# Mutations at the interface between a minibinder and a YopX domain

The surface that this minibinder covered on its target, a YopX protein domain-containing protein, was made of β-strands and neighbouring loops, where aromatic and aliphatic side chains lay among charged and polar ones. The 81-residue binder met it with its second and third helices. All structures described here were modelled, and the binding outcomes were predicted from them rather than measured.

Target sequence: MMRTFEFRAWDKRKHTYRTADTLFDSVFITPRGKVRVLEDGDIDTDDLSDMIDIETYTGIRDSSEKKKKIFEGDIVHFKSEMISGLGIVKWNEKTGAWEIDDIRPRTKKRGHRIYPFYPEAAYRVDGNVHENPELLEAKK

Starting binder sequence: SGEEEMRRVARELQEALREVQRLIEEGKITMQMIEEFAQQMRDLVYQFPTLVDEGVEAGQEEVKQAVKALTEALAEAVAQQ

Structure prediction before any mutation:
Amino acid sequence: MMRTFEFRAWDKRKHTYRTADTLFDSVFITPRGKVRVLEDGDIDTDDLSDMIDIETYTGIRDSSEKKKKIFEGDIVHFKSEMISGLGIVKWNEKTGAWEIDDIRPRTKKRGHRIYPFYPEAAYRVDGNVHENPELLEAKK
Amino acid sequence: SGEEEMRRVARELQEALREVQRLIEEGKITMQMIEEFAQQMRDLVYQFPTLVDEGVEAGQEEVKQAVKALTEALAEAVAQQ
Repeated sequence: MMRTFEFRAWDKRKHTYRTADTLFDSVFITPRGKVRVLEDGDIDTDDLSDMIDIETYTGIRDSSEKKKKIFEGDIVHFKSEMISGLGIVKWNEKTGAWEIDDIRPRTKKRGHRIYPFYPEAAYRVDGNVHENPELLEAKK
Repeated sequence: SGEEEMRRVARELQEALREVQRLIEEGKITMQMIEEFAQQMRDLVYQFPTLVDEGVEAGQEEVKQAVKALTEALAEAVAQQ
């Protein structure tokens, strides 16, 4: 049984997310992970993996009324009874899990933290690293 | 073979182009048909990137030309709606 697979594509040259499929546009990922595009009826034979960031849907929706999909590269905050966090959604290749990489300044009481997704926590998508870089400014 | 698949993709795109051109000439093309042909085009070309990655060179230019021509025909039909 196949789990949901979705992605979004940040185009570094255009500085925008490429829209989902339109009449004459598409983004492809080959089985070997190469990225190619159909753009206004031109299908590119060049591998664009260095120019397009593919950001995978985690399979997790946030706790808002709109139940926003949480993607790789999103900036999310969460609260539970015991813990809160604010960070960037990243894939941990060593553990095979999605994690939230805390962007808050390290303090003596709270070091740099990496959080799993807790089943009991409420999550909110605040933005993403590409469209909302201002959310990262505290990390300087 | 990969060459057979690439040429099949080109052939099916060319057939779609001919059908679109006929519908335009007869004044029968609708926006719903345009959307369906565009989807058919995207479905057909999903194989193209994989075939290129596998090193299939034969038929690449035919596919590119067919996609461009079909896109141009559909775009003109959109402009007339």

Helix 2 initially ran from target L23 across F28 to T30 and R36, while helix 3 lay against target F24, G41, D42 and T45. Each mutant was made from, and compared with, the best design so far, termed the baseline.

## V67Q

The V67Q mutant ranked far worse than the starting design. Binder V67, in helix 3, had rested against target G41, and with glutamine the complex could not be modelled reliably. A longer, polar side chain was probably ill suited to so close an approach to the target backbone.

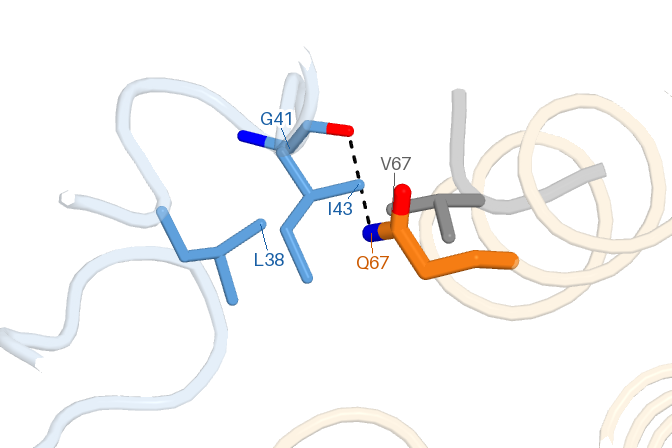
V67Q near target L38, G41 and I43, with the old side chain in gray, the new one in orange and target residues in blue. Throughout, dashed lines are the polar contacts of just the one model drawn; the description keeps to bonds found in a majority of the models.

## A38V/R42H

Together, A38V and R42H were expected to reduce affinity. Both original residues had touched target L23, and R42 had also hydrogen-bonded to the backbone of target T22 and L23. The mutant's placement was uncertain, so crowding by valine and the shorter reach of histidine both remained possible causes.

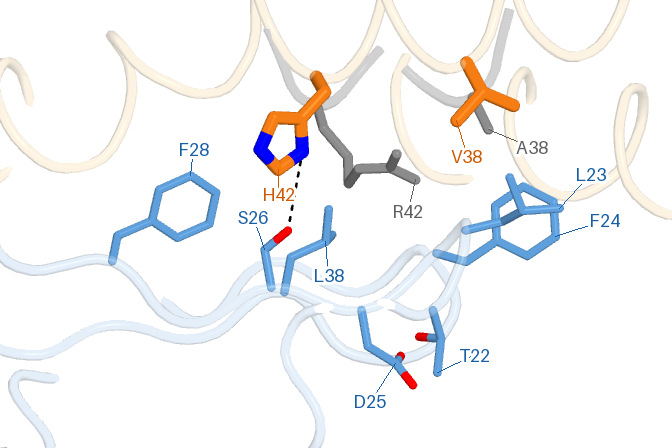
A38V/R42H beside target T22, L23, F24 and S26.

## D53S/K64R

D53S/K64R ranked far below the baseline. Binder D53 had formed a hydrogen bond with target T30 and a salt bridge with target R36, while K64 had lain against target T45. No dependable arrangement emerged for the mutant. Serine cannot supply the charge for that salt bridge, a plausible cause, although the two mutations were not separated.

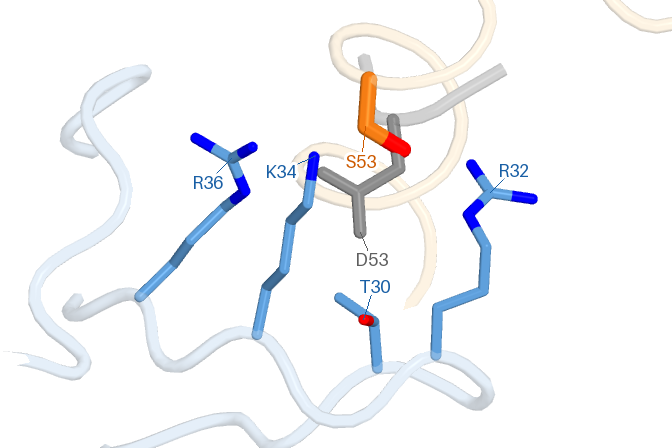
D53S laid onto the baseline pose, with target T30, R32, K34 and R36.

## Y46A/F48L

The Y46A/F48L pair was expected to hurt binding. Binder Y46 had covered target F28, and F48 had met target I43 and T45. Removing both aromatic rings may have sacrificed too much buried surface, but the model was too uncertain to show the new contacts.

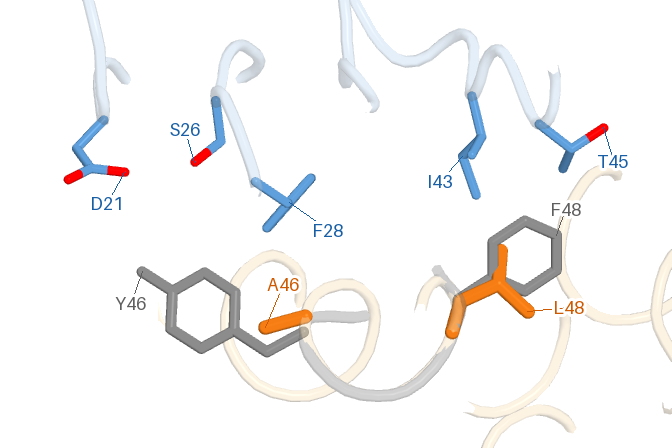
Y46A/F48L with target F28, I43 and T45.

## Y46T

Y46T ranked about level with the baseline and was not retained. Threonine only grazed target F28, against which the tyrosine had rested, suggesting that this aromatic contact contributed little.

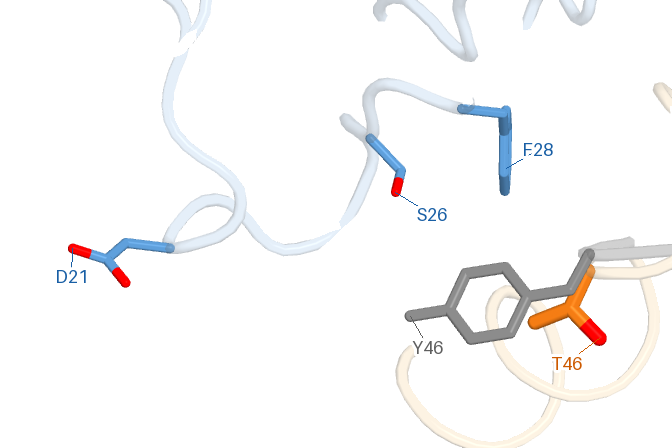
Y46T near target D21, S26 and F28.

## V52P

With V52P, the binder ranked far lower. V52 had contacted target T45, whereas the mutant could not be placed with confidence. Proline lacks the amide hydrogen used in helical hydrogen bonding and may have distorted helix 2 immediately before binder D53.

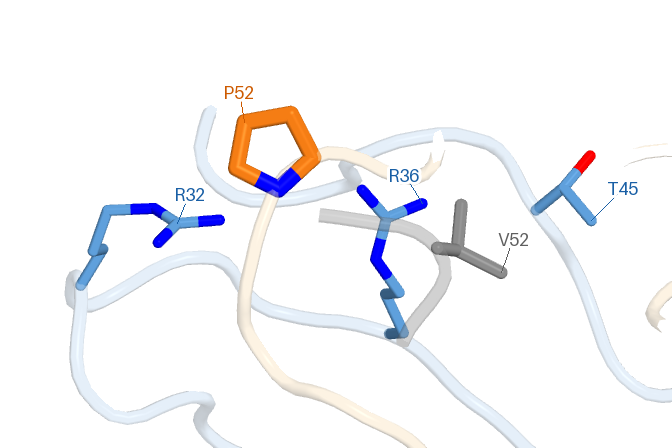
V52P laid onto the baseline pose, with target R32, R36 and T45.

## Y46W/D53R

A large reduction in affinity was expected for Y46W/D53R, which yielded no trustworthy binding geometry. Arginine reversed the charge of a binder residue that had paired with target R36 and lain near target R32 and K34, making repulsion a likely explanation. The bulkier tryptophan, at a position facing target F28, could also have contributed.

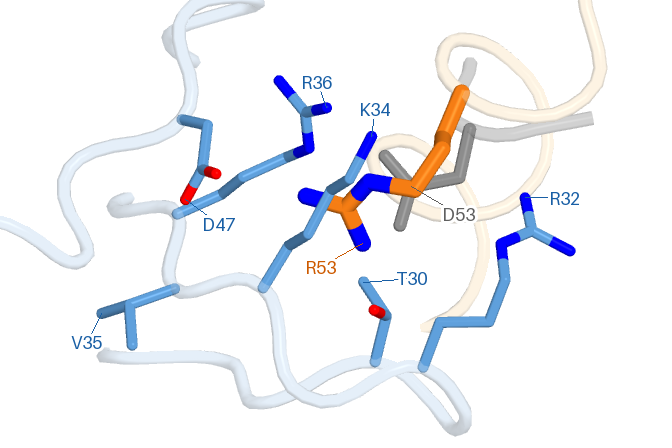
D53R laid onto the baseline pose, among target T30, R32, K34 and R36.

## T50I/A58P

T50I/A58P ranked better than the starting design and became the baseline. Like the threonine before it, binder I50 touched target P31, whose nonpolar ring may have been better matched by isoleucine. Binder position 58, in a loop, had no persistent target contact before or after, though proline might have stiffened that loop. Neither mutation could be credited alone.

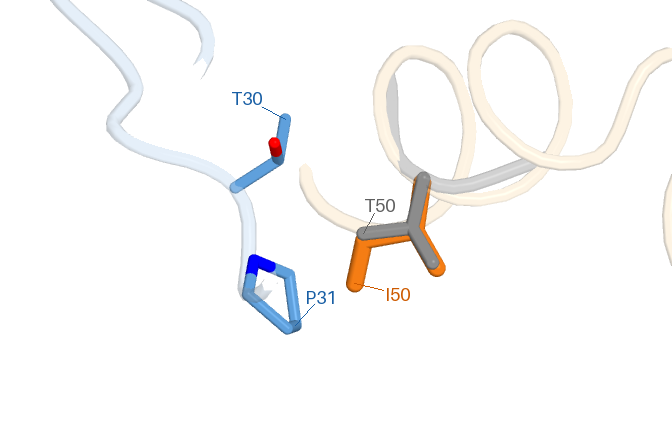
T50I beside target T30 and P31.

## P49F

P49F was expected to enhance affinity greatly and was carried forward with T50I/A58P. The proline had contacted target F28 and R36; phenylalanine kept these partners and also reached target V37 and I43. Elsewhere, binder V45 gained contact with target L38, binder D53 settled against target R32, and binder K68 shifted its packing from target D42 to G41. The ring probably filled a largely hydrophobic space on the strands, and removing proline may also have regularised helix 2.

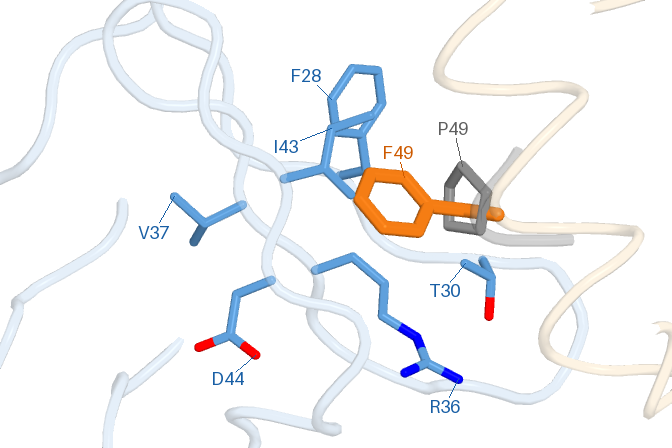
P49F among target F28, R36, V37 and I43.

## V67I

V67I left the ranking essentially unchanged and was not adopted. In the new baseline, binder V67 touched target G41 and I43. Isoleucine retained only G41, and binder V45 also lost target I43. Set against V67Q, this suggested that the position tolerated a little extra bulk if it stayed nonpolar.

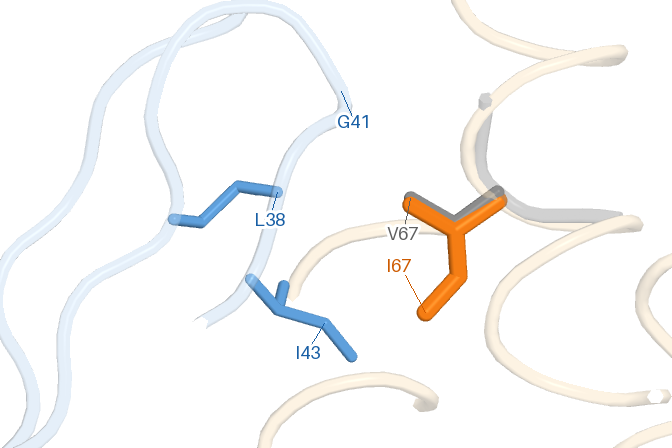
V67I near target L38, G41 and I43.

## F48M/I50L

F48M/I50L was expected neither to help nor to hurt, and the baseline stood. Binder M48 kept the contact with target I43 but not T45, while L50 took over from isoleucine against target P31. Both positions appeared to accept other hydrophobic shapes.

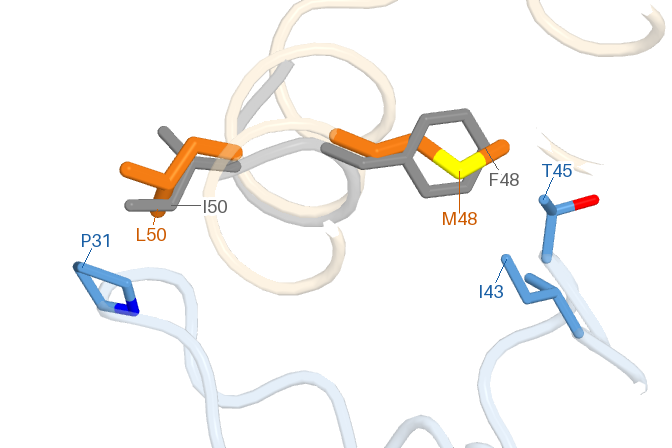
F48M/I50L with target P31, I43 and T45.

## R7E/R18E

The R7E/R18E mutant ranked much like the baseline and was set aside. Neither helix 1 position engaged the target consistently with either charge, which probably explained the indifference to a double reversal.

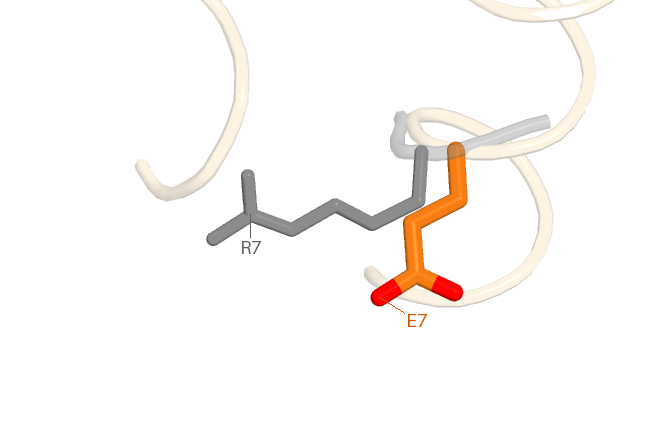
R7E on the binder, with no target residue near enough to be drawn.

## R42E/F48N

Little change in affinity was expected from R42E/F48N, which was not kept. Binder E42 exchanged the arginine's hydrogen bond to the backbone of target L23 for one to target S26, and lay against S26 and F28. Binder N48 scarcely reached target I43 and no longer met T45, and binder A75 lost target F24. The new contacts may have offset the losses, or neither original side chain may have mattered much.

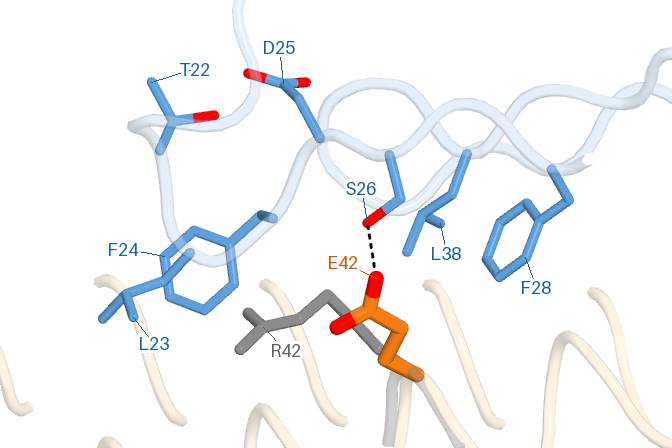
R42E beside target L23, S26 and F28.

## L17A/K64I

L17A/K64I ranked higher, and both mutations entered the baseline. Binder position 17, in helix 1, had no lasting target contact in either form. At binder position 64, isoleucine met target I43 as lysine had, perhaps offering it a better hydrophobic partner. Binder I34 gained target L23 and binder Y46 gained target P31. In exchange, binder E35 lost target L23, R42 lost its hydrogen bond to that residue's backbone, and V45 lost target L38. These scattered shifts did not reveal which mutation was responsible.

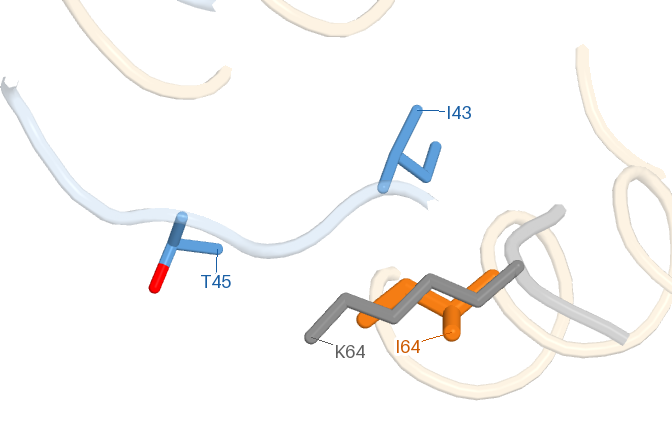
K64I near target I43 and T45.

## A38P/V67I

A38P/V67I ranked worse than this baseline. Binder P38 lost the alanine's contact with target L23, while I67 preserved the valine's contact with target I43. Binder I34, V45 and F49 parted from target L23, I43 and V37, respectively. New salt bridges from binder R42 and K68 to target D21 and D42, and a contact between binder F48 and target T45, evidently did not compensate. Because V67I alone had been neutral on an earlier baseline, proline within helix 2 was the likelier cause.

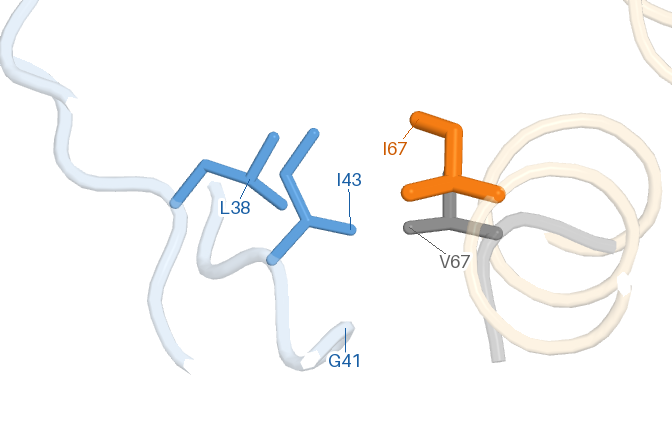
V67I with target L38, G41 and I43.

## F48Y/F49I

F48Y/F49I was expected to hurt binding severely. Binder Y48 still met target I43, but I49 reached only target F28 and R36, giving up V37 and I43. Binder Y46, V52 and D53 also lost their packing against target P31, T45 and R32, respectively. Given the earlier tolerance of methionine and asparagine at position 48, loss of the ring at position 49 was the more probable explanation, although it was not isolated here.

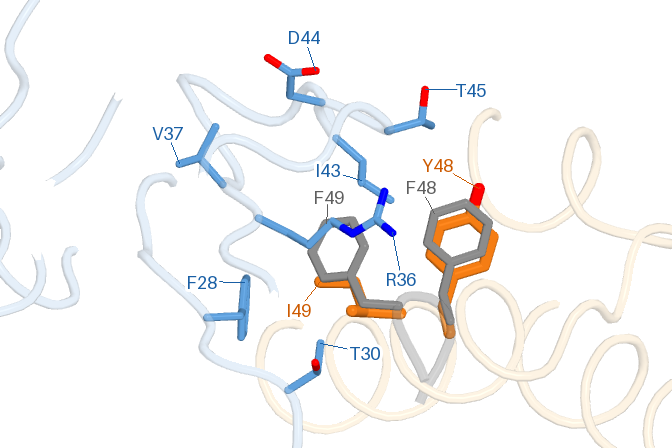
F48Y/F49I among target F28, R36, V37 and I43.

## The design carrying L17A/P49F/T50I/A58P/K64I

The best design overall combined L17A, P49F, T50I, A58P and K64I. It ranked far better than the starting binder, and its interface was predicted with confidence.

Final binder sequence: SGEEEMRRVARELQEAAREVQRLIEEGKITMQMIEEFAQQMRDLVYQFFILVDEGVEPGQEEVIQAVKALTEALAEAVAQQ

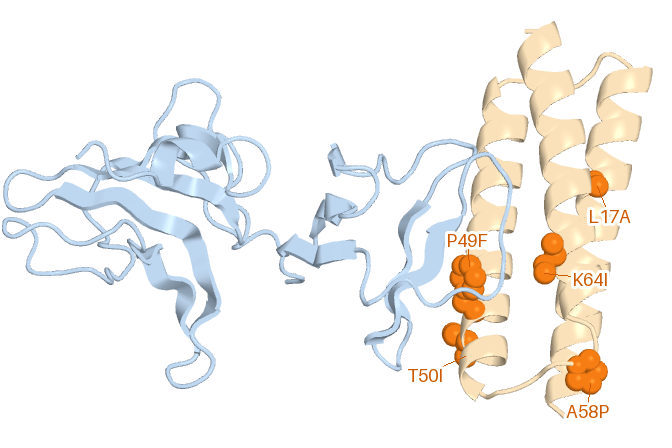
The whole final complex, with the target in pale blue, the binder in pale orange and the side chains that differ from the start as orange spheres.

## What the target asked of a binder

The predictions most clearly favored phenylalanine at binder position 49, spanning target F28, R36, V37 and I43. Around it, they favored designs with nonpolar side chains: V45, I64 and V67 against target I43, isoleucine or leucine at position 50 against target P31, and I34 and a small A38 against target L23. Binder T71, L74 and A75 covered target F24 but were never varied. Aspartate at position 53 appeared to be the polar anchor, engaging target T30 and R36, although it was only ever replaced alongside another mutation. Binder positions 42, 46 and 48 accepted some substitutions.

The predictions argued against glutamine at position 67 and proline in helix 2, clearly at position 52 and probably at 38. With less certainty, because the evidence came from paired mutations, they also disfavored removing or reversing the charge at position 53, shrinking the ring at 49 to isoleucine, and stripping the aromatic side chains from 46 and 48 together.